A lysine, set where a glycine-rich loop meets a helix, was the most distinctive residue of this site on an ATP-dependent helicase from Enterobacteriaceae. The binder was a 69-residue minibinder.

Target: MADNPNLSSPLPDVFSPATRDWFLRAFKQPTAVQSQTWHVAARGEHALVIAPTGSGKTLAAFLYALDQLFREGGEDTREAHKRKTSRILYISPIKALGTDVQRNLQIPLQGIADERRRRGETEVNLRVGIRTGDTPAQERSKLTRNPPDILITTPESLYLMLTSRARETLRGVETVIIDEVHAVAGQ

Starting binder: MDDKLDYYEFYIFKRKKGDSFRDVRRIIQALLKLLDFLKNGKLDKKDIKKIEELLKDFKVIRFDEDERR

Structure prediction before any mutation:
């Protein structure tokens, strides 16, 4: 039985109040792409999304999964050793895009955290990490010992992780996002 | 900055309740093979069936340019 049966509104039903309030303050309303993607994600279903640039890709792809992590972190986040795994795996076909995605993610991460603070909710600090062929060995070791909540990587780096001890940092992945598939196909 | 034909596409896979990591790993590997096929155009016959089954479960969300209805 659903606690909130509001079926026509794409935003209030699927997000915590802090995420909803942050989003609506920052943007007046979701794009159609965002709304439909979030509804599909909230049903636990997989999605293939194709839309024009400028229609809110980062939030369409990430916001539902980020909201889930904030909700879970509010319960028992001081148990950092329980988070020995990344939860969101983002795969970029080219390594140059990972830095942009990381920067774009800081906006909702900071905004939601700030809204939770305003609302008196438990502080949750989600970490983003990048692992590509350009990532120095020292940083790769840090990512293995203390995996980020959101891991941005490339297909090549992911193949290497799956064949090494770093595979253990992926055991808790709940959401996989693969981006820019069209750009890869065009080669 | 003037790329009028630019659009994006991405896949979101949601892990099902009860799925083991072995199941998730197999799906990640299938998605990586899909990417390799789109890049290089080669795919083993046994992988084709797995990818077709995976894509059958994806909800396709497609929007055209500003003709939203």
């Amino acid at each position: 039985m659903a606690d909130n049966p509001n079926l026509s509104s794409p935003l209030p039903d699927v997000f915590s109040p802090a995420t909803r309030d942050w989003f609506l303050r920052a943007f007046k309303q979701p794009t159609a792409v965002q709304s439909q993607t979030w509804h599909v994600a909230a049903r636990g279903e997989h999605a293939l999304v194709i839309a024009p640039t400028g229609s809110g890709k980062t939030l369409a792809a990430f916001l539902y999964a980020l909201d889930q992590l904030f909700r879970e972190g509010g319960e028992d986040t001081r148990e950092a050793h329980k988070r020995k795994t990344s939860r969101i795996l983002y795969i970029s076909p080219i390594k140059a895009l990972g830095t942009d995605v990381q920067r774009n993610l800081q906006i909702p991460l900071q905004g939601i955290a700030d809204e939770r603070r305003r609302r008196g909710e438990t502080e949750v600090n989600l970490r983003v990490g990048i692992r590509t062929g350009d990532t120095p060995a020292q940083e790769r070791s840090k990512l293995t010992r203390n995996p980020p909540d959101i891991l941005i990587t490339t297909p090549e780096s992911l193949y290497l992780m799956l064949t090494s001890r770093a595979r253990e940092t992926l055991r808790g992945v709940e959401t996989v996002i693969i981006d820019e598939v069209h750009a890869v196909a065009g080669q | 900055m003037d790329d009028k034909l630019d659009y994006y596409e991405f896949y979101i896979f949601k892990r099902k309740k009860g799925d083991s990591f072995r199941d998730v790993r197999r799906i990640i590997q299938a998605l990586l093979k899909l990417l390799d096929f789109l890049k290089n155009g080669k795919l083993d016959k046994k992988d084709i069936k797995k990818i077709e089954e995976l894509l059958k479960d994806f909800k396709v969300i497609r929007f055209d340019e500003d003709e939203r209805r």

All structures were computed, and every verdict on binding was a prediction from a modeled interface, not a measurement.

The binder's first strand paired with target strands around Val49 and Ile178, passing the lysine, Lys57. Its second strand ran along target Leu48 and Ile50, and its first helix lay against target Leu158 and its neighbors.

## Mutant 1: L31Y

L31Y was predicted to bind more weakly than the starting design. In the binder's first helix, Leu31 had rested on target Ile178, and tyrosine also reached Ile91, Pro155 and Val181. However, binder Ile28 and Leu32 each lost a hydrophobic partner, suggesting that the large, polar-tipped ring disturbed nearby packing.

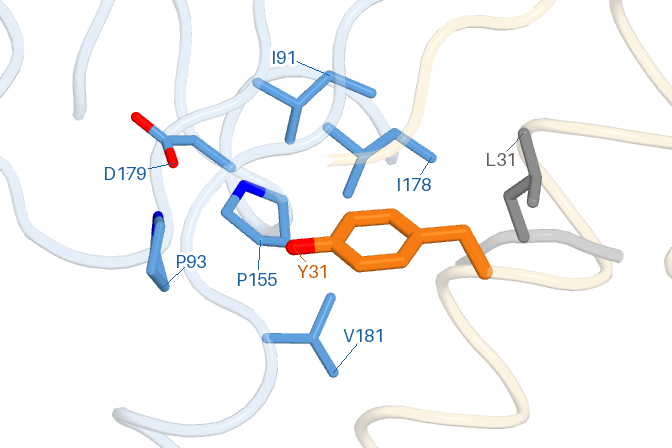
L31Y near target Ile91, Pro155, Ile178 and Val181, with the old side chain gray, the new one orange and target residues blue. These views use one predicted model apiece and draw its polar contacts as dashes; a bond that most other predictions lack is treated as absent in the text.

## Mutant 2: Y8D and Q29R

Together, Y8D and Q29R were superior by the score and became the working design. On the first strand, Asp8 gave up tyrosine's hydrogen bond to target Ser55 and much of its packing, but formed a salt bridge with Lys57. In the helix, Arg29 settled against target Leu162, which glutamine had only grazed. Either change could have helped.

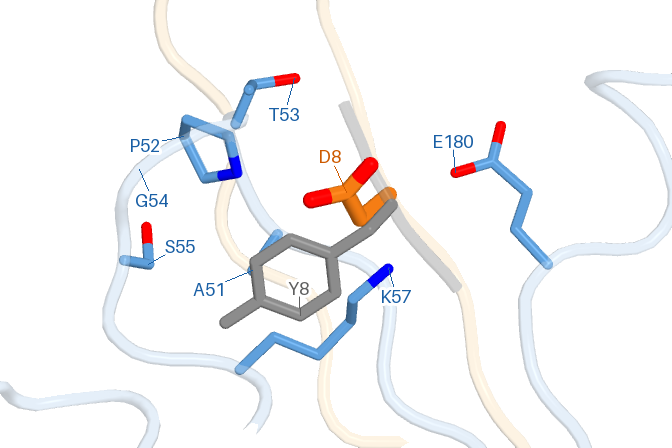
Y8D beside target Ala51, Ser55 and Lys57.

## Mutant 3: E9I and R69Q

With E9I and R69Q, predicted binding was essentially unchanged. Ile9 kept the first strand's backbone bond to target Glu180 and added contact with His182. Binder residue 69, at the chain's end, had no steady partner in either form.

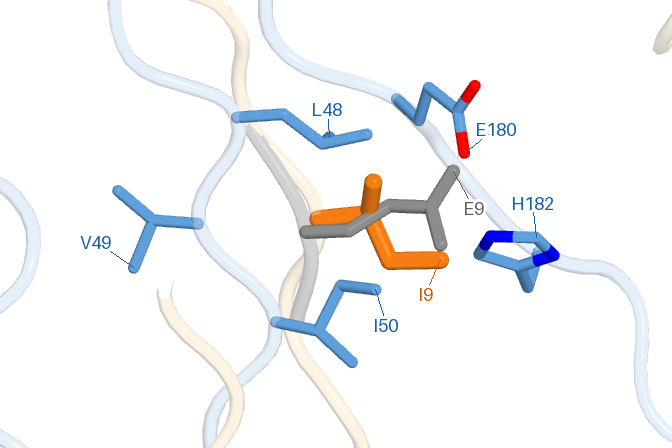
E9I near target Ile50, Glu180 and His182.

## Mutant 4: R69Q

R69Q alone left the score about level. Neither side chain engaged the target consistently, so the terminal charge appeared dispensable.

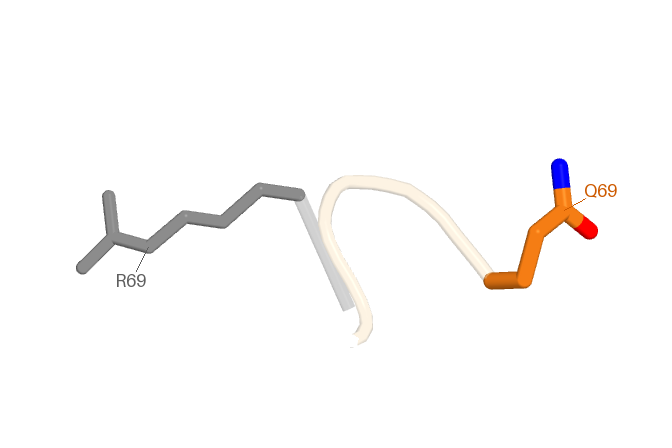
R69Q, with the old binder laid onto the new pose and no target residue close enough to draw.

## Mutant 5: R25Y, L31I and F63H

R25Y, L31I and F63H were predicted to bind about as tightly as the working design. Tyr25 removed a like-charge pairing with target Arg167 and hydrogen-bonded to its backbone, while Ile31 added contact with target Val176. On the second strand, His63 bonded to target Gln36 but lost Ala51 and Pro52. Gains and losses may have canceled.

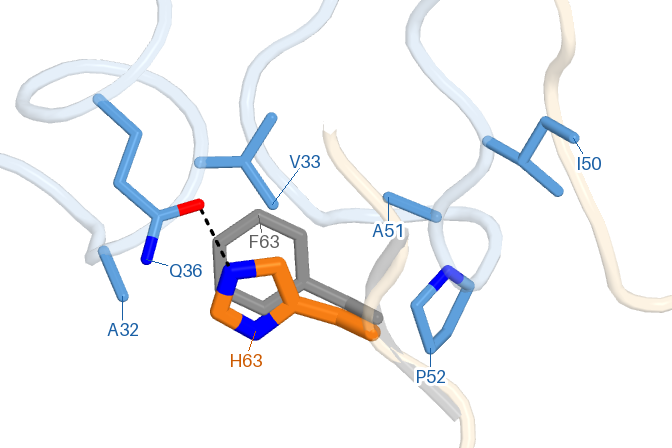
F63H among target Ala32, Val33, Gln36 and Ala51.

## Mutant 6: D57S

D57S was predicted to bind more tightly and was carried forward. In the binder's second helix, both aspartate and serine only brushed target His46, so direct contacts did not explain the gain. Elsewhere, binder Phe10 picked up target Asp179 and binder Tyr11 picked up Val181, perhaps through a small adjustment in fit.

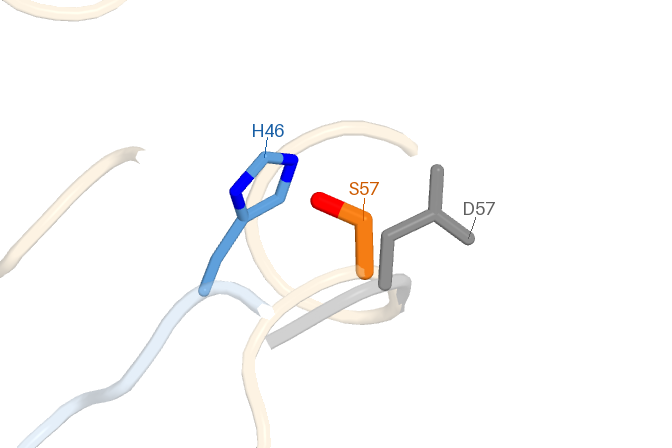
D57S beside target His46.

## Mutant 7: E9I, F10A and R15V

The combination of E9I, F10A and R15V was inferior by the score. Ile9 lost target Ile50, and Ala10 kept its backbone pairing but no longer packed against target Val49 or Ala61. In the following loop, Val15 could not replace arginine's hydrogen bonds to the backbone of target Arg171 and Val173. E9I had been tolerated earlier, making the other substitutions likelier causes.

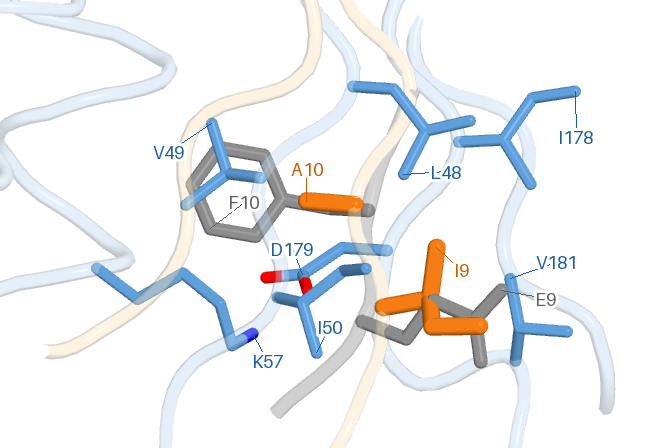
F10A and E9I near target Leu48, Val49, Ile50 and Lys57.

## Mutant 8: F10Y and R15P

Predicted binding was far weaker with F10Y and R15P. Tyr10 retained most of phenylalanine's contacts, losing target Asp179. Pro15 lost arginine's side-chain bonds and also the backbone bond to target Glu174. Proline has no amide hydrogen to donate, a plausible cause, although the added hydroxyl at position 10 could have contributed.

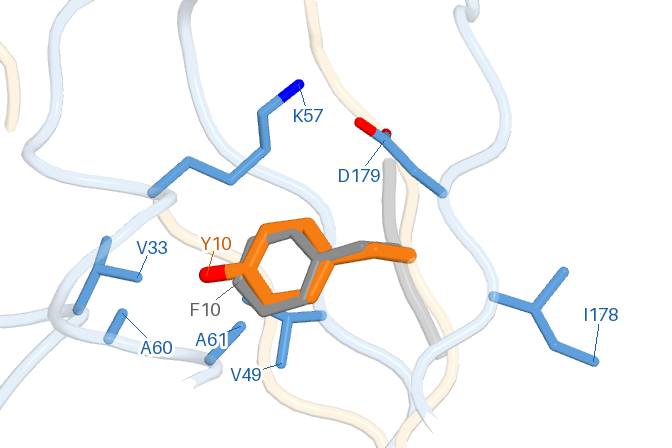
F10Y among target Val49, Lys57, Ala61 and Asp179.

## Mutant 9: L38A and I61M

L38A with I61M made no appreciable difference to the score. Shortening helical Leu38 loosened its contact with target Val181, which binder Leu35 now reached. Met61 exchanged target Val49 for Thr37 while preserving the second strand's backbone bonds. Both positions seemed accommodating.

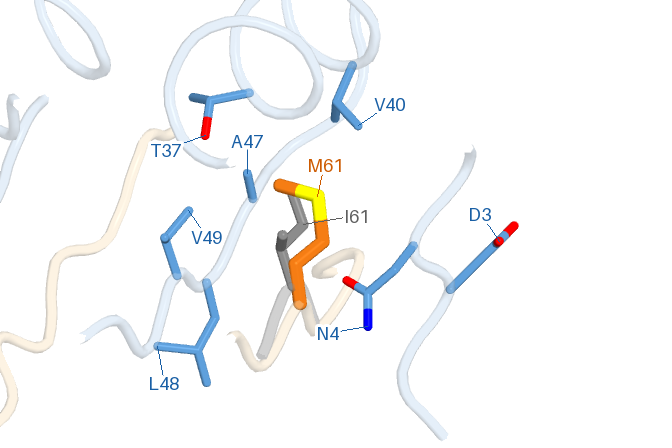
I61M near target Thr37, Val40 and Val49.

## Mutant 10: D6L, F13N and F21W

The mutant carrying D6L, F13N and F21W was predicted to bind much more weakly. The pose shifted: binder Leu6 left target Thr53 for His182, and Asp8 lost its salt bridge. Asn13 surrendered phenylalanine's packing and backbone pairing with target Val176, while helical Trp21 traded target Arg167 for Leu162. The first strand had apparently slipped out of register, but no single substitution could be blamed.

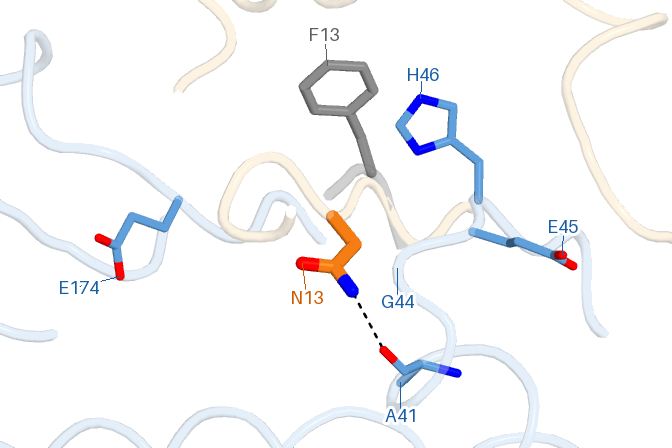
F13N near target Ala41, Gly44 and His46, with the old binder laid onto the new pose.

## Mutant 11: F10I

F10I scored on a par with the working design. Isoleucine preserved the backbone bond to target Val49 but lost side-chain contact with Val49 and Ala61, and binder Asp8 lost its salt bridge. The ring was therefore not essential, and those same lost contacts at position 10 were unlikely to explain mutant 7 alone.

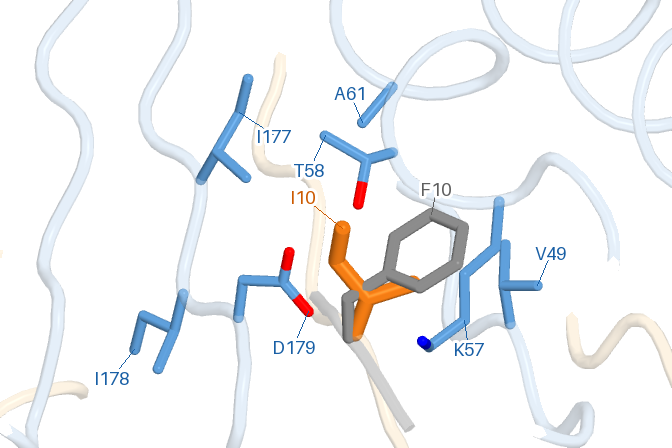
F10I among target Val49, Lys57, Ala61 and Asp179.

## Mutant 12: D8S and L38A

By the score, D8S with L38A was inferior. Ser8 kept the backbone bond to target Ala51 but offered Lys57 no negative charge, and Ala38 again drew away from target Val181. The earlier tolerance of L38A pointed toward D8S, though F10I had shown that the salt bridge could disappear without a net penalty.

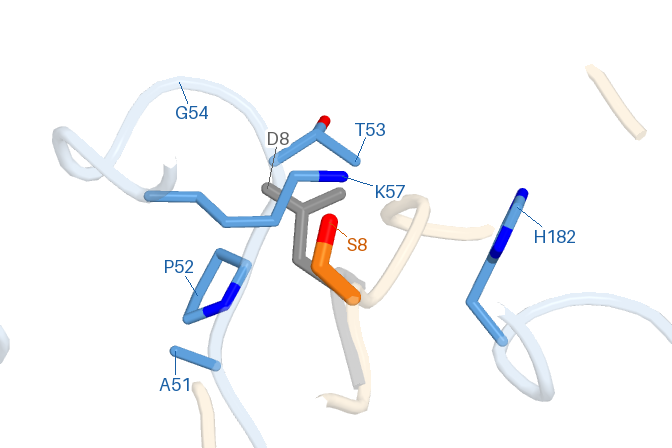
D8S beside target Ala51 and Lys57.

## Mutant 13: Y11M, I61L and D64S

Y11M, I61L and D64S gave tighter predicted binding, and all three entered the working design. Met11 released target Leu48 but held Ile178 and Val181, and neighboring Glu9 gained a backbone bond to target Val181. Leu61 kept isoleucine's partners, while loop residue 64 stayed at the fringe of target Pro52. Flexible methionine may have let the strand seat better, but its effect was not isolated.

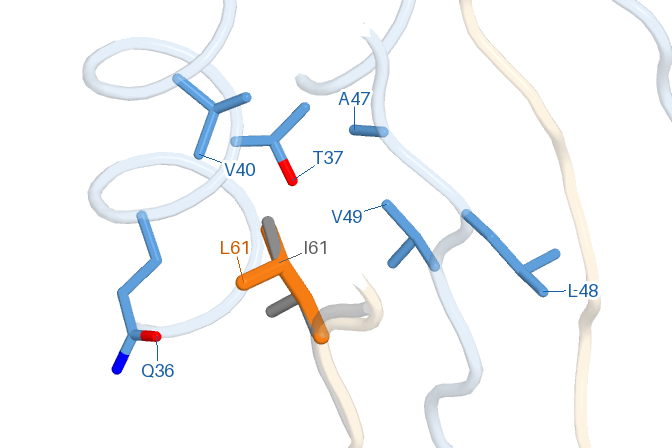
I61L near target Gln36, Val40 and Val49.

## Mutant 14: E9I

On this new background, E9I left predicted binding about the same. Isoleucine added packing with target Val181 and a backbone bond to His182, keeping the existing strand bonds. The backbone here apparently mattered more than the side chain's charge.

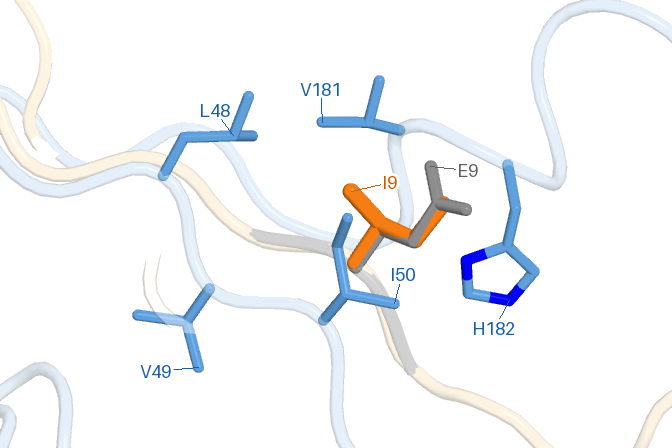
E9I near target Ile50, Val181 and His182.

## Mutant 15: K16Q and K59N

The score hardly moved with K16Q and K59N. Where lysine had made only glancing contact, loop residue Gln16 bonded to the backbone of target Gly44 and leaned on His46. On the second strand, Asn59 added hydrogen bonds to target Glu45 and His46. Such bonds may merely have replaced bonds to water.

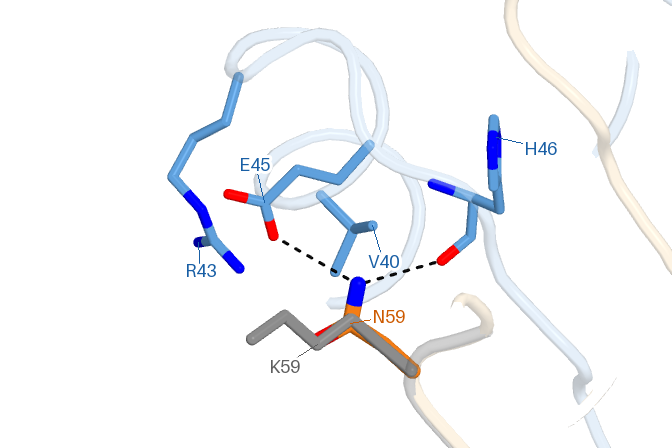
K59N near target Val40, Glu45 and His46.

## Mutant 16: K16Q, F58W and R69Q

K16Q, F58W and R69Q together were predicted to bind more weakly. Gln16 repeated its new contacts, and Gln69 remained peripheral. Just before the second strand, Trp58 kept target His46 and Ala47 but lost Leu48. Because the glutamines had been tolerated before, the bulkier ring was the leading suspect.

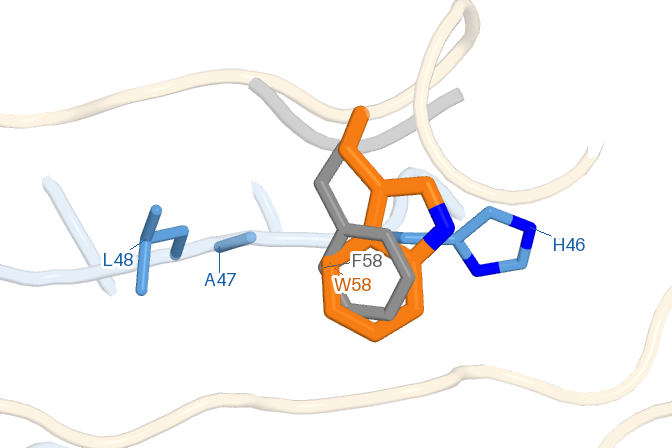
F58W beside target His46, Ala47 and Leu48.

## Mutant 17: E9I and K59N

Pairing E9I with K59N produced a near tie by the score. Ile9 again reached target Val181 and Asn59 again bonded to target Glu45, while binder Arg62 lost target Ile50. Combining tolerated substitutions brought no predicted advantage.

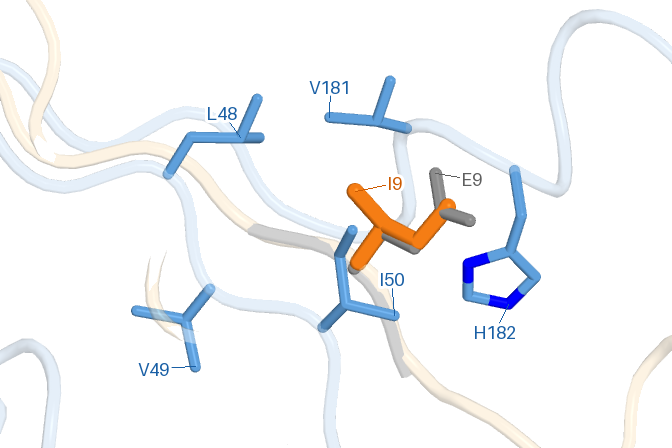
E9I beside target Ile50, Val181 and His182.

## Mutant 18: E9I, F13H and F58W

E9I, F13H and F58W proved inferior by the score. Ile9 behaved much as before. The more polar His13 kept its backbone bond to target Val176 but lost the side-chain packing there. Trp58 retained target Leu48 this time, so losing that contact could not explain both tryptophan mutants. Either ring change might have been responsible.

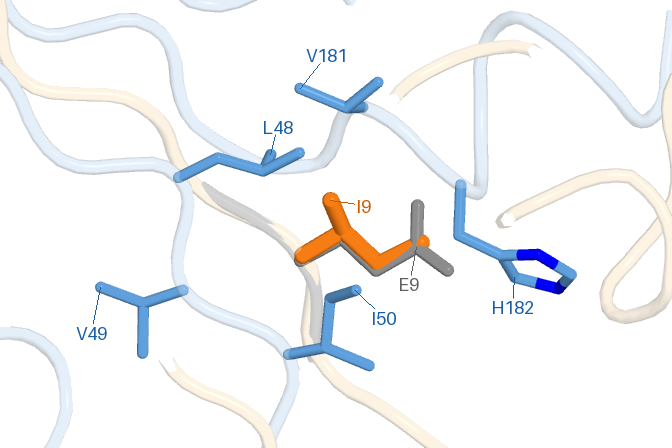
E9I with target Leu48, Ile50, Val181 and His182.

## What the predictions favored

The best design was mutant 13, which carried Y8D, Q29R, D57S, Y11M, I61L and D64S and was predicted to bind far more tightly than the start.

Final binder: MDDKLDYDEFMIFKRKKGDSFRDVRRIIRALLKLLDFLKNGKLDKKDIKKIEELLKSFKVLRFSEDERR

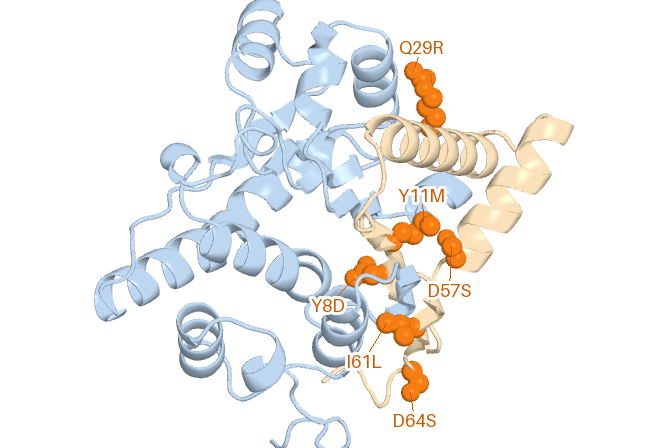
The final complex, with the target pale blue, the binder pale orange and side chains that differ from the start as orange spheres.

The modeled interface rested on backbone pairing by binder residues 8–15 and by 59, 61 and 63. Along the first strand, the predictions favored aspartate at 8 facing target Lys57, phenylalanine or isoleucine at 10, methionine at 11, phenylalanine at 13 against target Val176, and arginine at 15 to bond with the target's backbone. Position 9 accepted glutamate or isoleucine.

In the first helix, binder Phe21, Ile28, Leu31, Leu32 and Leu35 supplied hydrophobic packing, with Arg29 against target Leu162. Elsewhere the predictions favored phenylalanine at 58, an aliphatic side chain at 61, and serine at 57 and 64, the clearer evidence being for 57.

The predictions argued directly against tyrosine at 31. With less certainty, since these changes came in combinations, they also disfavored serine at 8, polar residues at 13, valine or proline at 15, and tryptophan at 58.